# Interface edits in a minibinder against a Streptomyces SUKH-3 domain protein

A strand tryptophan was the most distinctive residue of the site on the target, a SUKH-3 domain containing protein from Streptomyces. It formed an aromatic patch with a loop phenylalanine, among largely polar and charged residues. Every statement about binding here rests on computed structures and outcomes, and nothing was measured experimentally.

Target sequence: MLTEAERREADELLASAGWYPGRDVSDRVPELVRFVVADLAAQECPVALSPAAEEFLKSYGFLDVEFPYDEGRTEHFNTCAKFCDDRAEEIRELSEGLQVPVFPVGWDSIEGGLAVIDPSGRFFYLHHTGFYYLGAELREAVIRLMNGRTEPAEEYYV

Starting binder sequence: DPRDVTSEEIKAMDGEELEELLEEVEDILDNGEGYDEDEFYFLQYIRYKVAYELSKIKYPGSRRR

The predicted pose of the binder on its target:
């Protein structure tokens, strides 16, 4: 759960990236989804767009969220998740552990992690060292990435 | 030239090459010149792949948390 201050900070980061209440990029979502689905199918990891991922992308897709990181550096969380080459085995493994499908929705510039969303809207993070939970919604995910406060995805396995 | 680099080439780079490439990509992105939307996303892809490879060098098999 975010503190009130953390939520305000996340709101400001999203607004700086161009998000606003009522933002709708639905016209761009089908092409992104087709690319992601085809890319993962070619890696023998078929995925399907869930209602949660669709709803997320229609509002929050195609943002480049900038945030301060470690000693004044600026890093990025980007919601144009076309970068799933070489990530299919991780997606499959996480989905098997959670016992629900996941759909990629973002990536970060910190260490090249990939963010995925499950059918309930939970965010998970695929990192070369393992898989992590990022929270129940985007603002929590951004704050947890920014602060390095993640927890093992295994805690959520069925 | 970062606009000609492939994923396979990035995977073959050492840490010094990766950091040099990252610096070039970030300079282009930060200065906001000479790229259209397709080039923007390609440069973002390169940044993402470089960050991933650098992380493996800096944190081999360890958690960053």
């Amino acid at each position: 759960m975010l503190t009130e201050a953390e939520r305000r900070e996340a709101d400001e980061l999203l607004a700086s990236a161009g998000w606003y209440p009522g933002r709708d990029v639905s016209d761009r979502v089908p092409e992104l989804v087709r690319f992601v689905v085809a890319d993962l199918a070619a890696q023998e990891c078929p995925v399907a767009l869930s209602p949660a991922a669709e709803e997320f992308l229609k509002s929050y897709g195609f943002l480049d969220v900038e945030f301060p990181y470690d000693e004044g550096r600026t890093e990025h969380f980007n919601t144009c998740a076309k970068f799933c080459d070489d990530r299919a085995e991780e997606i499959r493994e996480l989905s098997e552990g959670l016992q629900v499908p996941v759909f990629p929705v973002g990536w970060d510039s910190i260490e090249g992690g990939l963010a995925v969303i499950d059918p309930s809207g939970r965010f998970f993070y695929l990192h070369h060292t393992g898989f992590y939970y990022l929270g129940a919604e985007l603002r929590e995910a951004v704050i947890r990435l920014m602060n390095g406060r993640t927890e093992p995805a295994e805690e959520y396995y069925v | 030239d970062p606009r000609d680099v492939t994923s396979e080439e990035i995977k073959a780079m050492d840490g010094e090459e990766l950091e040099e490439l990252l610096e070039e990509v970030e300079d282009i992105l930060d200065n906001g010149e000479g790229y259209d939307e397709d080039e923007f996303y390609f440069l973002q892809y390169i940044r993402y792949k470089v960050a991933y490879e650098l992380s493996k060098i800096k944190y081999p098999g360890s958690r960053r948390r």

The 65-residue binder met the target mainly through its third helix. Binder Q44 and Y48 lay against target F83 and W107, binder Y45 and K49 reached target D85, and binder Y52, S55 and K56 contacted target H128. Each mutant was made from and compared with the reference, meaning the best design so far.

(1) A51L with G61L gave a poorer predicted binder. Binder L51 reached target S109 as well as E111, while position 61 stayed peripheral. Hydrogen bonds from binder R47 to target H76 and from binder Y48 to the target F83 backbone disappeared. The bulkier L51 may have displaced the helix, although the edits were not separated.

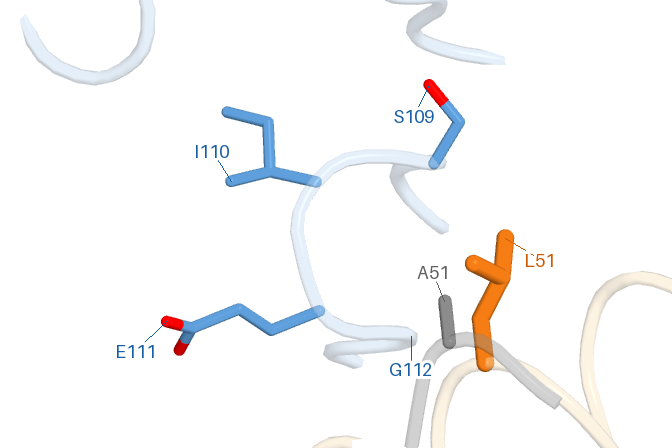
A51L beside target S109 and E111, with the old side chain gray, the new one orange and target residues blue. In every panel, a dashed line is a polar contact in that particular model; the description keeps to bonds found in a majority of the models.

(2) S7D, Q44E and Y48Q together reduced predicted binding. Binder D7 put a negative charge near target D85, and binder E44 lacked the glutamine's hydrogen bond to target D64. Binder Q48 still bonded to the target F83 backbone but gave up packing against F83 and G112 and the bond to R87. The binder shifted, plausibly through both charge repulsion and loss of the aromatic ring.

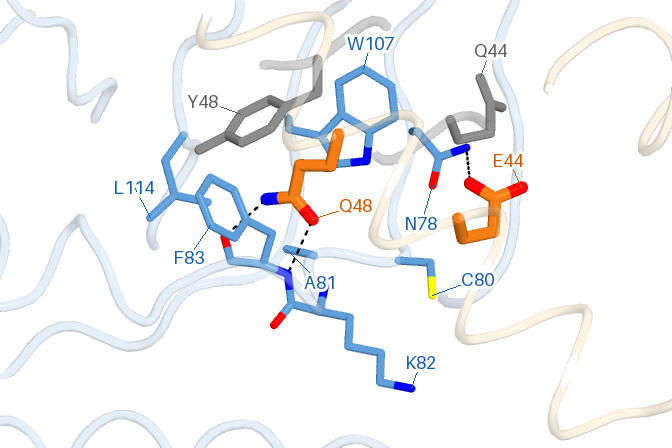
Y48Q and Q44E with target N78, F83 and W107.

(3) A51V alone was a predicted loss. Valine touched target E111 as alanine had, but binder Q44 left the aromatic patch and binder Y48 lost its bond to the target F83 backbone. New contacts elsewhere apparently did not compensate for fitting in a branched side chain.

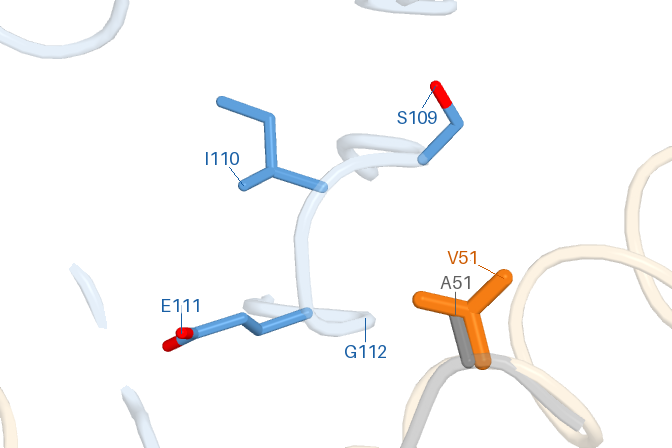
A51V with the target loop from S109 to E111.

(4) With A51D, the modelled interface deteriorated. The aspartate lay against target S109 in addition to E111, and no contact was lost. Its extra size, perhaps compounded by a charge next to the target glutamate, was a possible cause.

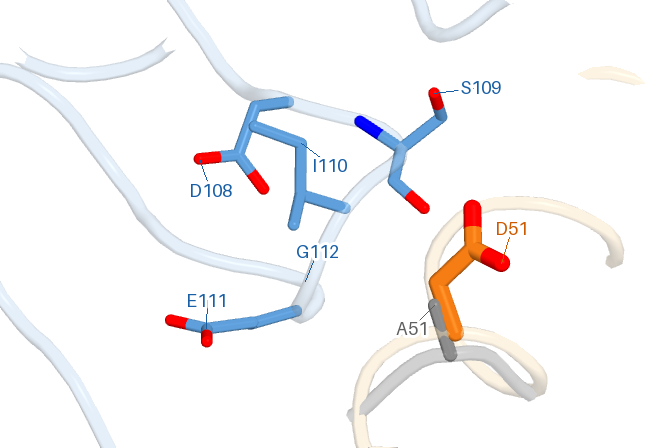
A51D near target D108, S109 and E111.

(5) K56V produced a better predicted binder and replaced the starting design as the reference. Binder V56 kept the lysine's packing against target H128 and added a backbone hydrogen bond to it. The shorter, uncharged side chain may have let this end of the helix settle against the target loop.

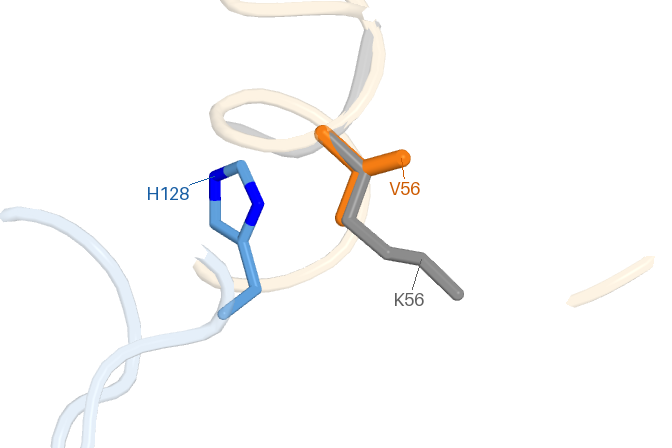
K56V next to target H128.

(6) S7K, Q44F and R47E brought a predicted gain, and all were carried forward. Where serine had only grazed target D85 and D86, binder K7 formed salt bridges with them. Binder F44 extended the glutamine's packing from target F83 and W107 to H76, while binder E47 preserved the arginine's contacts with target H76 and S109. The bridge from binder E37 to target R28 was lost. A positive charge facing acids and a ring among rings both made chemical sense, but no edit could be credited individually.

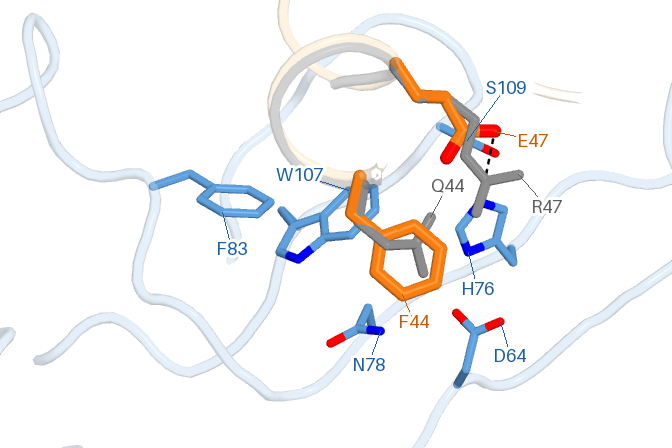
Q44F and R47E with target H76, F83, W107 and S109.

(7) Y45F, R63W and R64E caused a large predicted loss. Lacking the hydroxyl, binder F45 kept target F83 but lost D85. Binder R64 had formed salt bridges with target E90 and E93, whereas glutamate found no stable partner, as might be expected near acids. Binder K7 and K11 also let go of target D86. New packing of binder W63 against target Y132 and P152 evidently did not offset these changes.

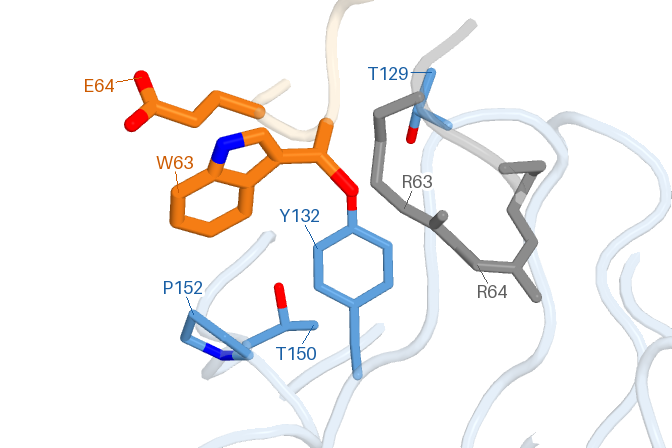
R64E and R63W near target T129, Y132 and P152, with the old binder laid onto the new pose.

(8) Predicted binding was reduced by A51I. Isoleucine touched target S109 and E111, as alanine did in the reference, but binder Y48 traded its bond to the target F83 backbone for bonds to the G112 and G113 backbone. Every replacement for A51 had been larger and had fared worse, suggesting limited room there.

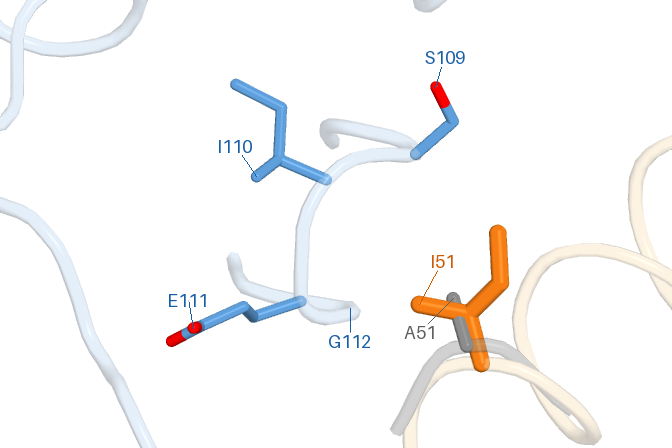
A51I alongside target S109, E111 and G112.

(9) The mutant carrying Y45M, Y48K and V56S was a far poorer predicted binder. In the reference, the tyrosines had between them engaged target F83, D85, R87 and W107, and the valine had met target H128. The mutant could not be placed reliably on the target, so no new contacts were available to explain the result.

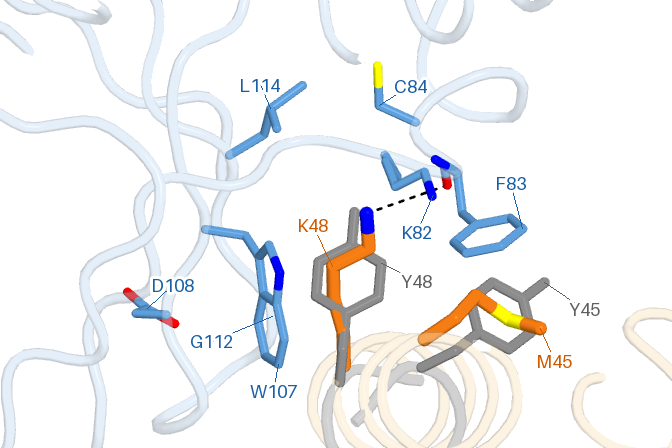
Y48K and Y45M with target F83, W107 and G112.

(10) R63Q left predicted binding about the same and was not kept. The binder's arginine had only brushed target T129, and glutamine made similarly faint contact with target H128 and T129. This loop side chain appeared to contribute little.

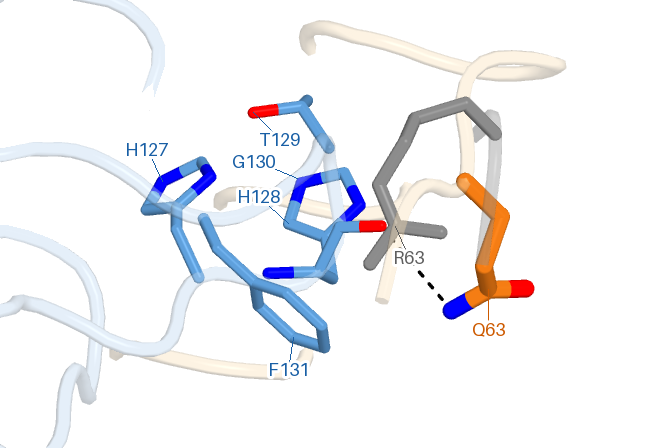
R63Q near target H128 and T129.

(11) The modelled interface improved with E26K and Y41D, and this mutant became the reference. On the binder's second helix, K26 replaced a marginal contact with target R73 by a salt bridge to target E75. Binder D41 exchanged packing against target C80 for a salt bridge to target K82. Together the new pairs seemed to outweigh the approach of binder E47 to the like-charged target E75 and the withdrawal of binder R64 from target E93 and F131.

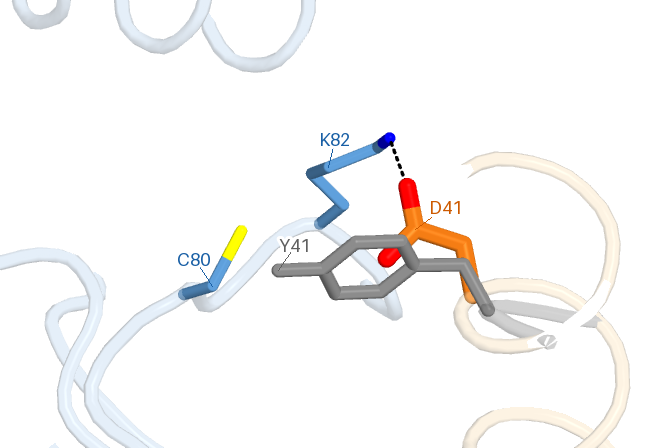
Y41D beside target C80 and K82.

(12) Y45I alone sharply reduced predicted binding. Isoleucine still lay against target F83, but the tyrosine's packing and hydrogen bond with target D85 were gone, as was the bridge from binder K49 to target D86. Hydrophobic contact alone therefore seemed insufficient at this position.

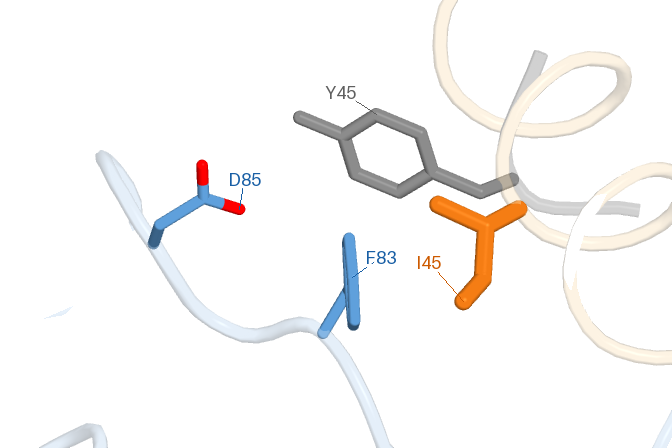
Y45I with target F83 and D85.

(13) With K7R, S55L and R65A, the modelled interface deteriorated greatly. Binder R7 bridged to target D85 but no longer to D86, binder L55 replaced the serine's hydrogen bonds to target H128 with packing, and binder A65 lost the arginine's bridge to target E93. Binder F44 and Y48 also lost contacts with target F83. Each edit removed a polar interaction, so any could have contributed.

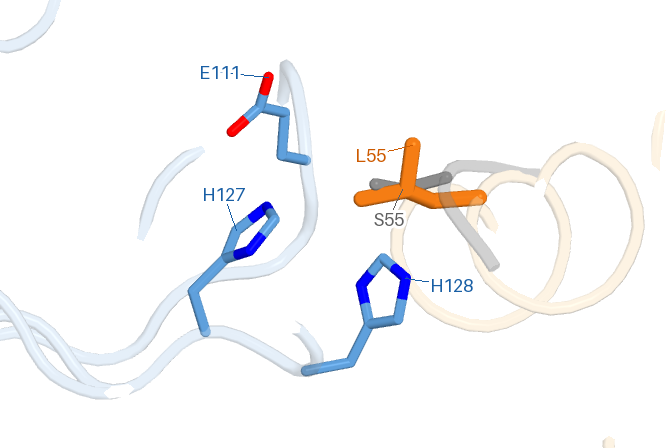
S55L among target E111, H127 and H128.

(14) K7R, K26L and Y48A yielded a much poorer predicted binder. This time binder R7 kept target D86 and lost D85, while binder L26 could not pair with target E75. Binder A48 still touched target F83 and W107, but lacked the tyrosine's packing against G112 and its hydrogen bonds to R87 and the F83 backbone. Removing the ring probably mattered, although its share was not isolated.

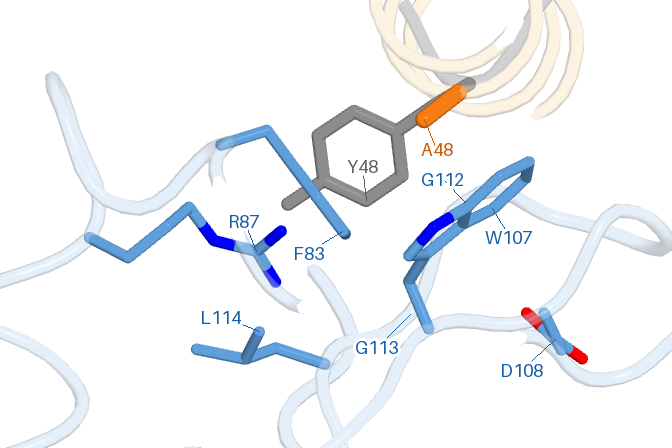
Y48A with target F83, R87, W107 and G112.

(15) Predicted binding was essentially unchanged by Y59F, and the reference kept its tyrosine. Either ring only skimmed target E111, H128 and T129, so the hydroxyl appeared dispensable in this binder loop.

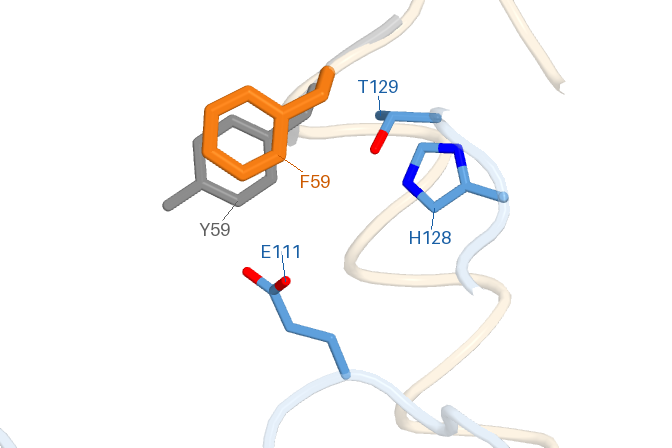
Y59F near target E111, H128 and T129.

(16) Y45G was a predicted loss. Glycine scarcely reached target F83 and lost D85, while binder K49 parted from target D86 and binder Y52 from target G112. This again pointed to the value of tyrosine here, though the contacts did not explain why glycine cost less than isoleucine.

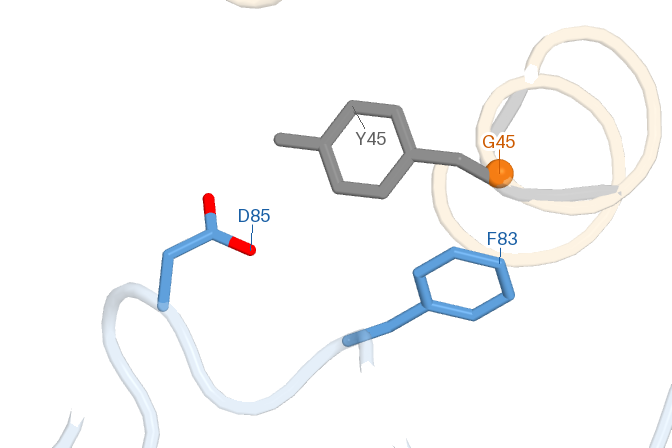
Y45G beside target F83 and D85.

The best design overall was mutant 11, which carried S7K, E26K, Y41D, Q44F, R47E and K56V. It was a far better predicted binder than the starting design, and its interface was modelled with confidence.

Final binder sequence: DPRDVTKEEIKAMDGEELEELLEEVKDILDNGEGYDEDEFDFLFYIEYKVAYELSVIKYPGSRRR

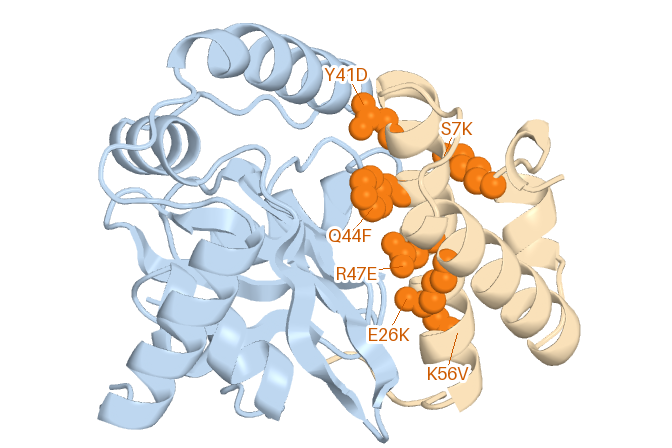
The final complex, with the target pale blue, the binder pale orange and side chains that differ from the start as orange spheres.

The predictions favored an aromatic core on the binder's third helix, with F44 and Y48 over target F83 and W107 and Y45 spanning target F83 and D85. These tyrosines combined packing with hydrogen bonding, and single edits supported Y45 most directly. Further along the binder, the preferred residues were a small alanine at 51, a hydrogen-bonding serine at 55 and valine at 56, facing target E111 and H128 beside the unedited binder Y52.

Around that core, the predictions favored complementary charges, on evidence from combined edits and retained contacts. Binder lysines at 7, 11 and 49 faced target D85 and D86, while binder K26, D41 and R65 paired with target E75, K82 and E93, respectively. The predictions argued against enlarging binder A51 or replacing Y45 and, less directly, against replacing Y48 or S55 or placing acids at binder positions 7 and 64, opposite acidic parts of the target.